The target is the addiction module toxin RelE from Spirochaetales, possibly just one domain of it.

Target sequence: MRIFKTKRFTKLSDKAGITDTDLITAAEEVNRGEYEADLGGGVFKKRVARVGAGKSGGYRVILFFRQDERLIFSYVFAKSNRGNIDDAELRAFRATAKGDLEYTEDQMNAFVKKGLYKELGA

Starting minibinder: MKKYEDLSADEFLEIFEEIVDSDDEDSVSRETLVELLSAMVKQVPDEEAKKEMEEQLEMVKNSDALLAFFESLVYAFIYQKEKEKQ

Predicted complex (target, then binder):
């Protein structure tokens, strides 16, 4: 399975102190069916622990996932800042997921080469 | 401001990367990014799609999901522009 994060997610996760190792672990858990919610359209919500913040994870990630093939980390938020995403936001994430999960391997490779996505574990 | 009118694909990408990589406050970076995204949306050939995107851009200031959506459109926009250069 290929794992990616968007440029915006990279910025947000760095500020939150979430490491690539934490994200790879979370992605492998999702691939095994371990997630907080399946939001439909390939969109999932997953709880992620923070490095250096102890065990109580305050962060949720929104990710786009096709089993054994592709996972893209798209958005991260602290539960203390937001309780959840609203319906309009969810529709936007589903539209984004459709594109991101349907890109060819050549398109994904081009996006990584341009620095628009970062591939994890490569 | 009309800073981002008439940008080439390479210029657009360079500015996009600078905005996203900025350590500025999120609200300031978001306003600048919305201005850049507006220039991209004005180039959308389908008038109905353009009108819908223009309406949604006003909401980007208050929605991280819409911001992420429009940022993903930048990737597709740049990719399409590069394929069209013959």
């Amino acid at each position: 399975m290929r794992i990616f994060k968007t440029k915006r997610f990279t910025k947000l996760s760095d500020k939150a102190g979430i490491t690539d190792t934490d994200l790879i672990t979370a992605a492998e858990e999702v691939n095994r069916g371990e997630y907080e919610a399946d939001l439909g359209g390939g969109v999932f919500k997953k709880r992620v622990a923070r490095v250096g913040a102890g065990k109580s994870g305050g962060y949720r990630v929104i990710l786009f996932f096709r089993q054994d093939e592709r996972l893209i980390f798209s958005y991260v938020f602290a539960k203390s800042n937001r309780g959840n995403i609203d319906d309009a936001e969810l529709r936007a994430f589903r539209a984004t997921a459709k594109g991101d999960l349907e890109y060819t391997e050549d398109q994904m490779n081009a996006f990584v080469k341009k620095g628009l996505y970062k591939e994890l574990g490569a | 401001m009309k800073k981002y009118e008439d940008l080439s694909a390479d210029e657009f990408l360079e500015i996009f990367e600078e905005i996203v990589d900025s350590d500025d406050e999120d609200s300031v970076s978001r306003e600048t990014l919305v201005e850049l995204l507006s220039a991209m949306v004005k180039q959308v050939p389908d008038e109905e799609a353009k009108k819908e995107m223009e309406e949604q851009l006003e909401m980007v200031k208050n929605s991280d999901a819409l911001l992420a959506f429009f940022e993903s459109l930048v990737y597709a926009f740049i990719y399409q522009k590069e394929k069209e250069k013959q």

All structures and binding effects here were computed rather than measured, so however plausible they look, they remain predictions.

## Variant 1

E71->A was predicted to be damaging. In the starting template, E71 on the binder's fourth helix lay against the target's R8 and formed a salt bridge with it. Alanine has neither the reach nor the charge for that, and the complex could no longer be modelled reliably. The template was kept.

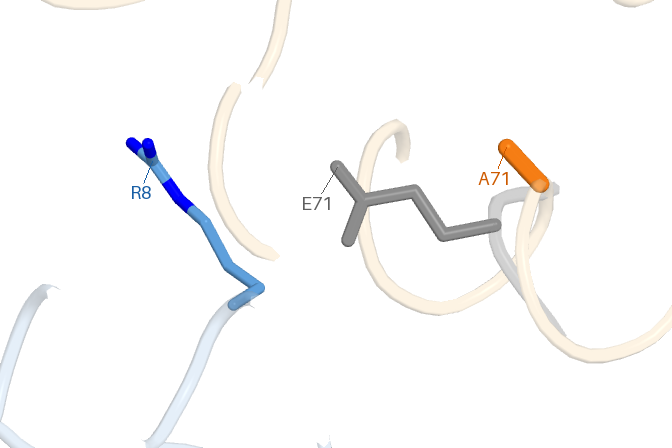
E71->A beside the target's R8, with the old side chain in gray, the new one in orange and target residues in blue. Throughout, dashed lines are the polar contacts of just the one model drawn; some don't hold up in repeat predictions, and the text doesn't count them.

## Variant 2

L33->F/L67->G/E82->S was predicted to be tolerated, with no real gain, and was not carried forward. Binder residues 33 and 67 had only grazed the target's R8. F33 made no lasting contact, while G67 formed a backbone hydrogen bond with that arginine. S82 gave up the salt bridge to the target's K114, a loss that new packing by the binder's Q56 and M59 may have offset.

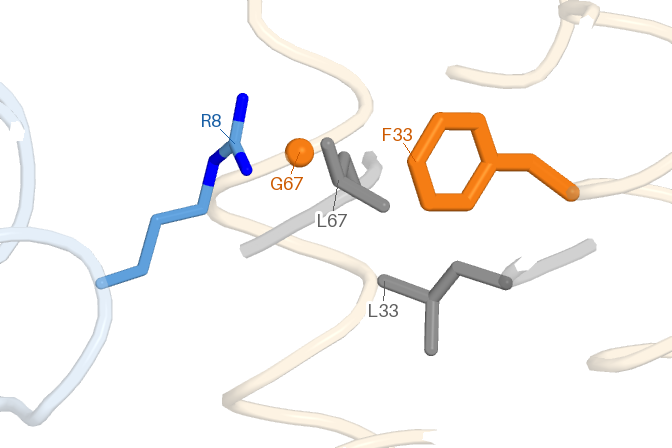
L67->G and L33->F, shown with the target's R8.

## Variant 3

Q56->I left predicted binding about the same, so the template stayed. Neither side chain at this third-helix position held a steady contact with the target. Elsewhere, the salt bridge to the target's R8 passed from the binder's E71 to its D64.

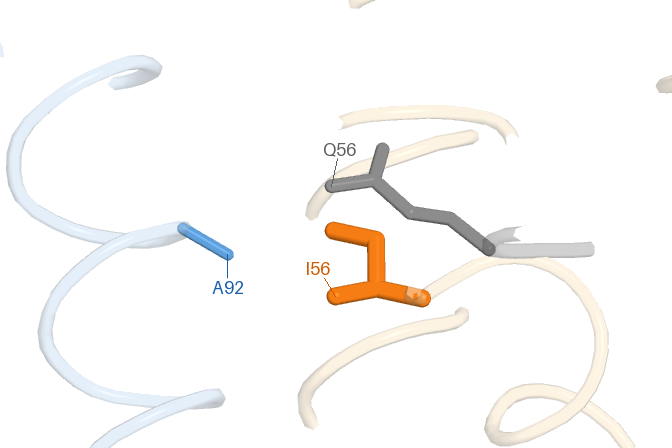
Q56->I near the target's A92.

## Variant 4

The pair F69->Y/E71->D was predicted to be tolerated but no better, and was set aside. The binder shifted, and Y69 hydrogen-bonded to the backbone of the target's E89 and F93, giving up the packing F69 had on A95 and T96. D71 kept the salt bridge to the target's R8 and hydrogen-bonded to T6 and the backbone of K7 and R8. A shorter acid could apparently do the job here.

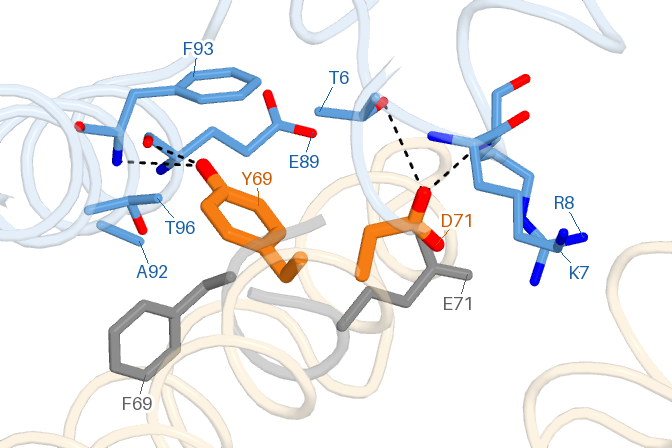
F69->Y and E71->D among the target's T6, K7, R8, E89, A92, F93 and T96.

## Variant 5

M59->E/E82->D was predicted to bind more tightly and became the template. M59, on the third helix, had made no consistent contact, whereas glutamate formed a salt bridge with the target's R91. D82 preserved the bridge to the target's K114. The binder also shifted, leaving its E71 hydrogen-bonded to the target's T6 and the backbone of K7 and R8, without the R8 salt bridge. The new charge pair is an appealing explanation, though neither edit was tried alone.

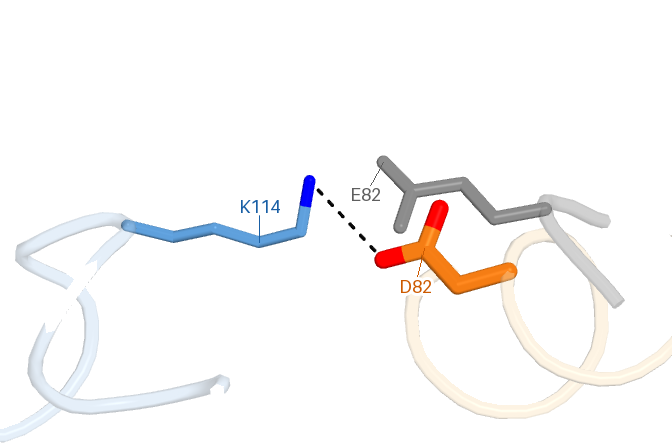
E82->D next to the target's K114.

## Variant 6

L13->F/A68->G/E71->R was predicted to destabilize the complex severely and was discarded. In the template, the binder's L13 rested on the target's L116, A68 rested on F93, and E71 made its hydrogen bonds around T6. The variant gave no dependable binding arrangement. Added bulk at 13, a helix-loosening glycine at 68 and reversed charge at 71 could each have contributed.

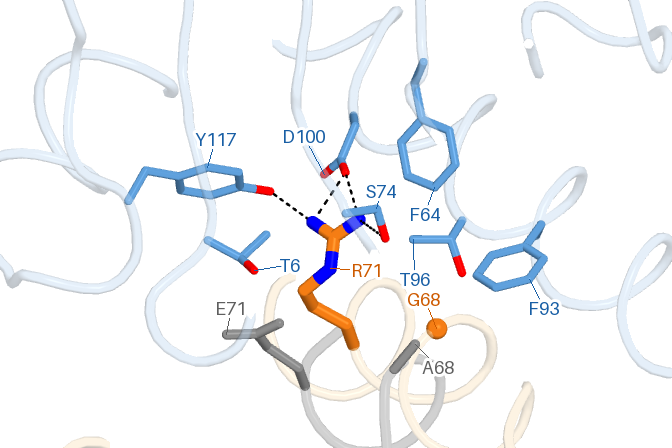
E71->R and A68->G, with target residues including T6, S74, F93 and T96.

## Variant 7

E71->R alone was also predicted to bind far more weakly, so this edit could account for the previous result by itself. Again no reliable complex emerged, and the template stood. A carboxylate can accept hydrogen bonds from the target's T6 and nearby backbone amides. Arginine cannot, and it brings positive charge toward the target's K7 and R8. Together with the alanine and aspartate results, this suggested that the site needs an acid.

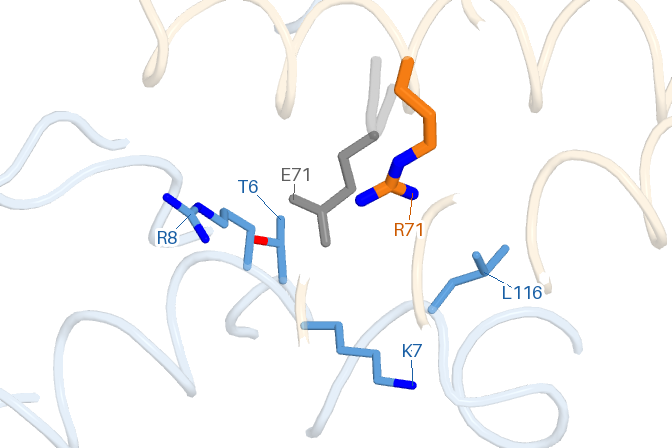
E71->R with the target's T6, K7, R8 and L116.

## Variant 8

Weaker binding was predicted for S22->D/V60->M/S63->N, which was dropped. D22 lost the backbone hydrogen bond that serine had made with the target's K11. M60 lost valine's light touch on the target's A88, E89 and A92, and N63 only skimmed E89, where serine had packed. The binder's E59 also parted from the target's R91, so the larger side chains may have unsettled this edge of the interface.

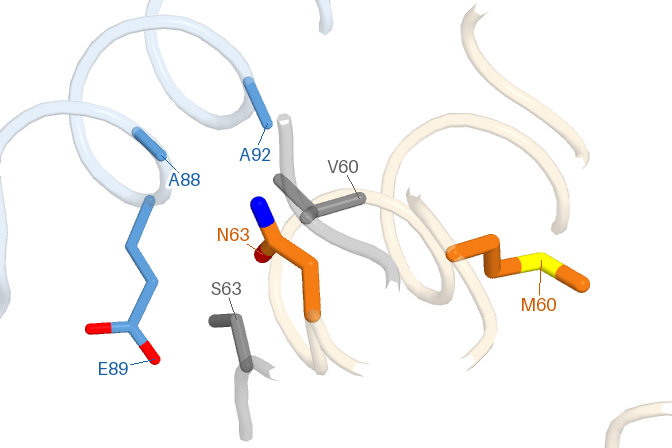
S63->N and V60->M beside the target's A88, E89 and A92.

## Variant 9

L37->A/E59->M/D82->E was predicted to be damaging and was not kept. It undid both edits of variant 5. M59 lay against the target's A88 and R91 with no charge to pair, and E82 scarcely reached the target's K114. The lost salt bridges probably mattered, although shrinking L37, which had no steady target contact, could also have loosened the binder's own fold.

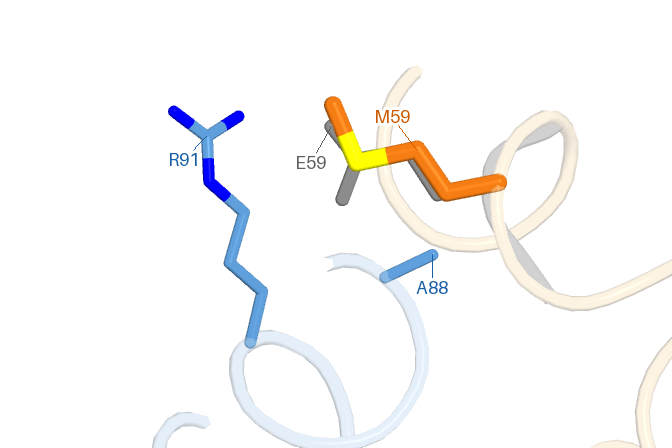
E59->M with the target's A88 and R91.

## Variant 10

The single edit D21->L was predicted to be advantageous and was carried forward. In the template, this first-helix aspartate had offered only a backbone hydrogen bond to the target's K11. Leucine kept that bond and packed on the target's K7, while the binder's E17 formed a salt bridge with the same lysine. Lysine has a long hydrocarbon stem beneath its charged tip, so a nonpolar neighbor and an acid may have served it together.

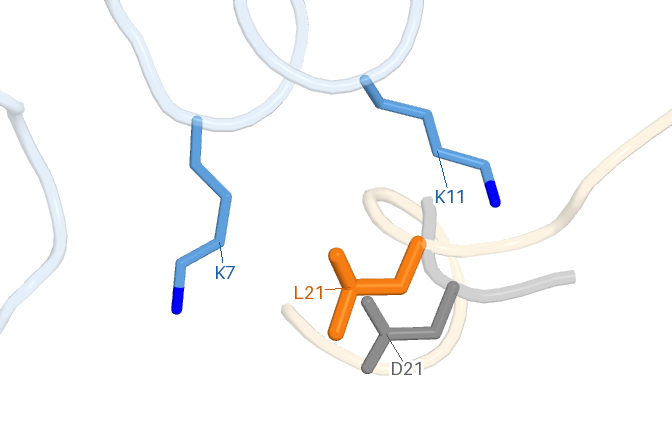
D21->L alongside the target's K7 and K11.

## Variant 11

Q56->I/A65->I/Y75->I was predicted to stabilize the complex and became the new template. Q56 had packed on the target's A92, and I56 added R91. On the fourth helix, A65 had reached only the target's Y75, whereas I65 also covered E89 and F93. The binder's own residue 75 kept the target's F111 and Y117 and exchanged L116 for Y103. The binder's E55 also gained a salt bridge to the target's R91, though L21 came away from K7.

Broader nonpolar packing is a plausible cause, but no single edit can take the credit. Q56->I alone had made little difference on the starting design.

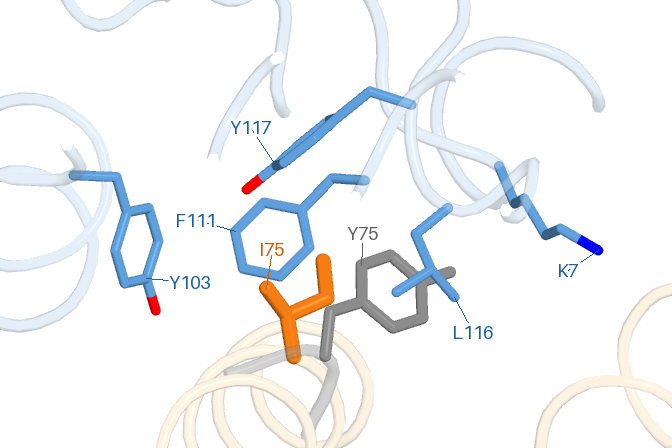
Y75->I on the binder, among the target's K7, Y103, F111, L116 and Y117.

## Variant 12

With E17->Y/E55->D, the binder was predicted to bind more weakly, and the template was retained. Y17 traded a salt bridge to the target's K7 for packing on L116 and a hydrogen bond to the backbone of K114. The shorter D55 only brushed the target's R91. Salt bridges from the binder's D23 and D82 disappeared too, and the new aromatic contact seemingly could not make up for the losses.

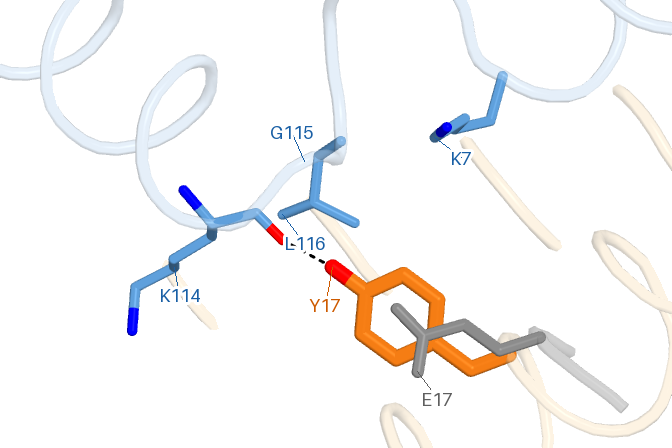
E17->Y with the target's K7, K114, G115 and L116.

## Variant 13

L21->V/E59->K/L67->E was predicted to destabilize the complex and was left behind. V21 lost leucine's faint contact with the target's K11. K59 rested on the target's A88 and could not pair with R91, which shares its charge. E67 added a salt bridge to the target's R8, and the binder's E52 picked up R91, yet these were not enough. As in variant 9, the setback came with losing the acid at 59, though other edits accompanied it both times.

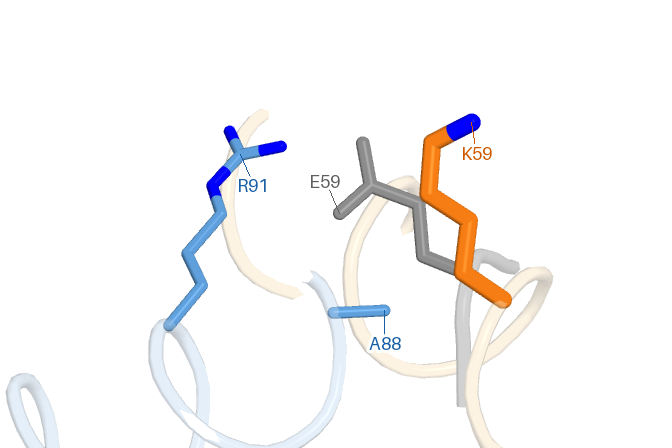
E59->K near the target's A88 and R91.

## Variant 14

K83->Q was predicted to be neutral and was not adopted. This position near the end of the fourth helix had no stable target contact as lysine, and glutamine merely grazed the target's Q107. It probably lay too far out to matter much.

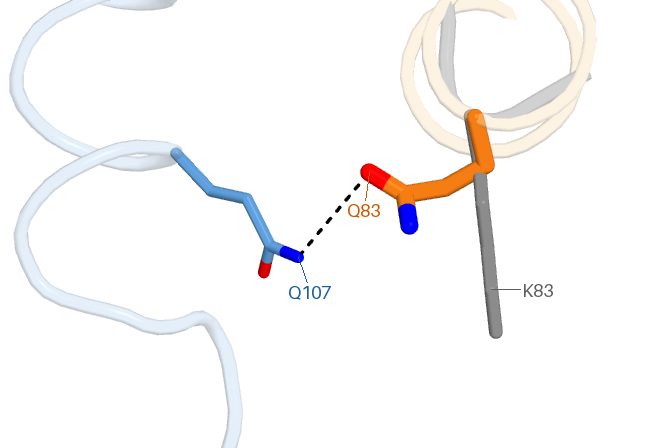
K83->Q next to the target's Q107.

## Variant 15

The combination V41->I/L67->R/A68->T was predicted to be damaging, leaving the template in place. R67 still packed on the target's R8, as leucine had, but put positive charges close together. T68 added only a glancing contact with the target's F93, and residue 41 stayed off the interface. The binder's first helix also changed partners, with E17 leaving the target's K7 for K114. Repulsion at 67 was a likely contributor.

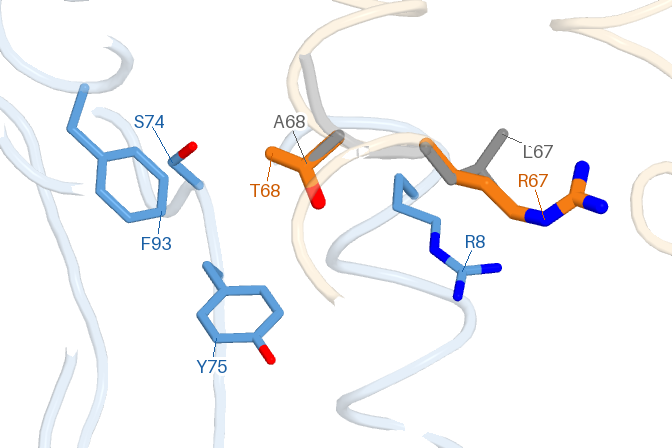
A68->T and L67->R with the target's R8, S74, Y75 and F93.

## Variant 16

Y79->N was predicted to be tolerated, without enough benefit to replace the template. The binder's tyrosine had packed on the target's Y103, Q107 and F111. Asparagine stayed against the aromatic residues and hydrogen-bonded to Q107, which may have compensated for its smaller surface.

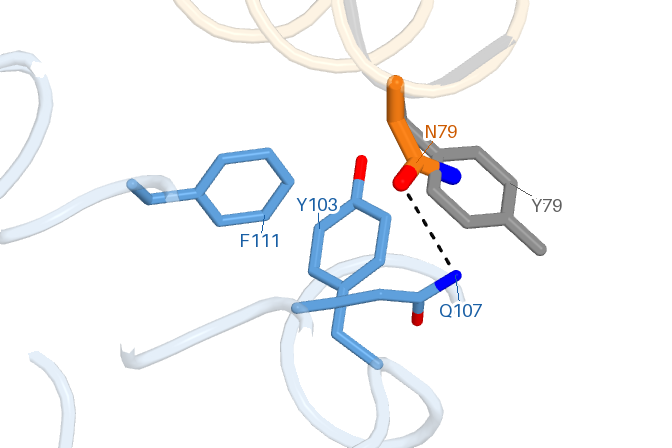
Y79->N among the target's Y103, Q107 and F111.

## Variant 17

Much weaker binding was predicted for L13->I/D23->E/I65->A, and it was rejected. I13 no longer packed on the target's L116, and E23 barely reached K11, with which D23 had formed a salt bridge. A65 kept the target's Y75 but lost E89 and F93. Each edit removed a contact, so the blame could not be divided, but the result was consistent with a useful role for the bulk of I65.

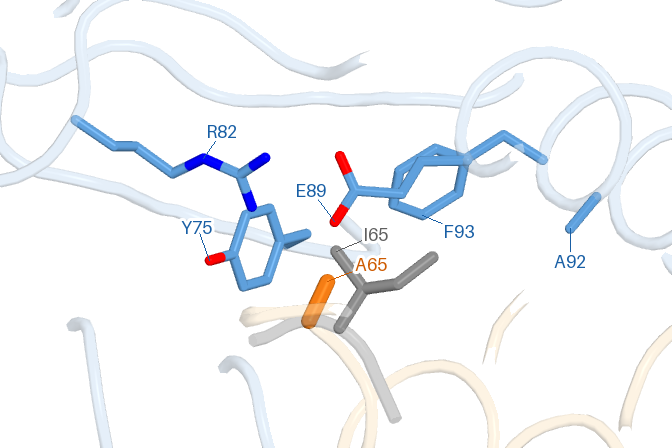
I65->A with the target's Y75, R82, E89, A92 and F93.

## Variant 18

D64->P/A68->T was predicted to be tolerated, with little change, so the template stayed. In the loop before the fourth helix, P64 skimmed the target's Y75, R82 and E89 just as aspartate had. T68 again added a light touch on the target's F93. Its acceptance here made it a less likely culprit in variant 15.

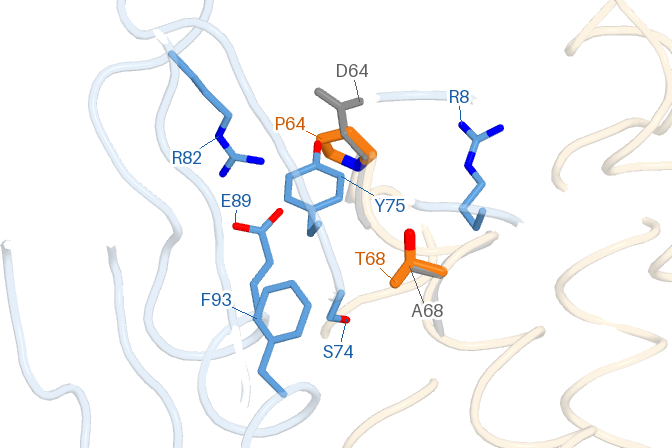
A68->T and D64->P with the target's R8, S74, Y75, R82, E89 and F93.

## What the target wants

The best design was variant 11, which carried D21->L/Q56->I/M59->E/A65->I/Y75->I/E82->D. It was predicted to bind far more tightly than the starting design, with a confidently modelled interface.

Final sequence: MKKYEDLSADEFLEIFEEIVLSDDEDSVSRETLVELLSAMVKQVPDEEAKKEMEEILEEVKNSDILLAFFESLVIAFIYQKDKEKQ

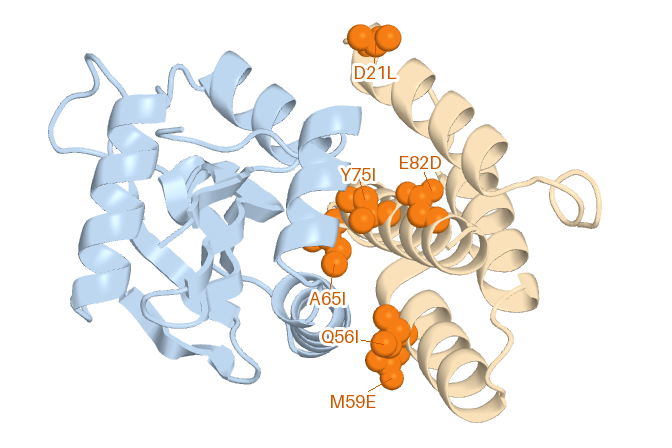
The whole final complex, with the target in pale blue, the binder in pale orange and side chains that differ from the start as orange spheres.

The predictions most clearly favored an acid at binder position 71, hydrogen-bonded to the target's T6 and the backbone of K7 and R8. They also favored acids facing the target's other basic residues: E17 at K7, D23 at K11, E55 and E59 at R91, and D82 at K114. Most of that evidence came from combined edits. Side-chain length seemed to matter, since swapping glutamate and aspartate at 23, 55 or 82 in the later templates broke the pairing.

Between the charges, the models favored nonpolar packing: the binder's L13 on the target's L116, I56 on R91 and A92, I65 on Y75, E89 and F93, and I75 on Y103, F111 and Y117. Leucine was preferred over aspartate at binder position 21, while positions 64, 79 and 83 tolerated the changes tried.

Above all, the predictions argued against alanine or arginine at binder position 71. Less directly, they warned against positive charge at 59 or 67, opposite the target's arginines, and against shrinking the side chain at 65.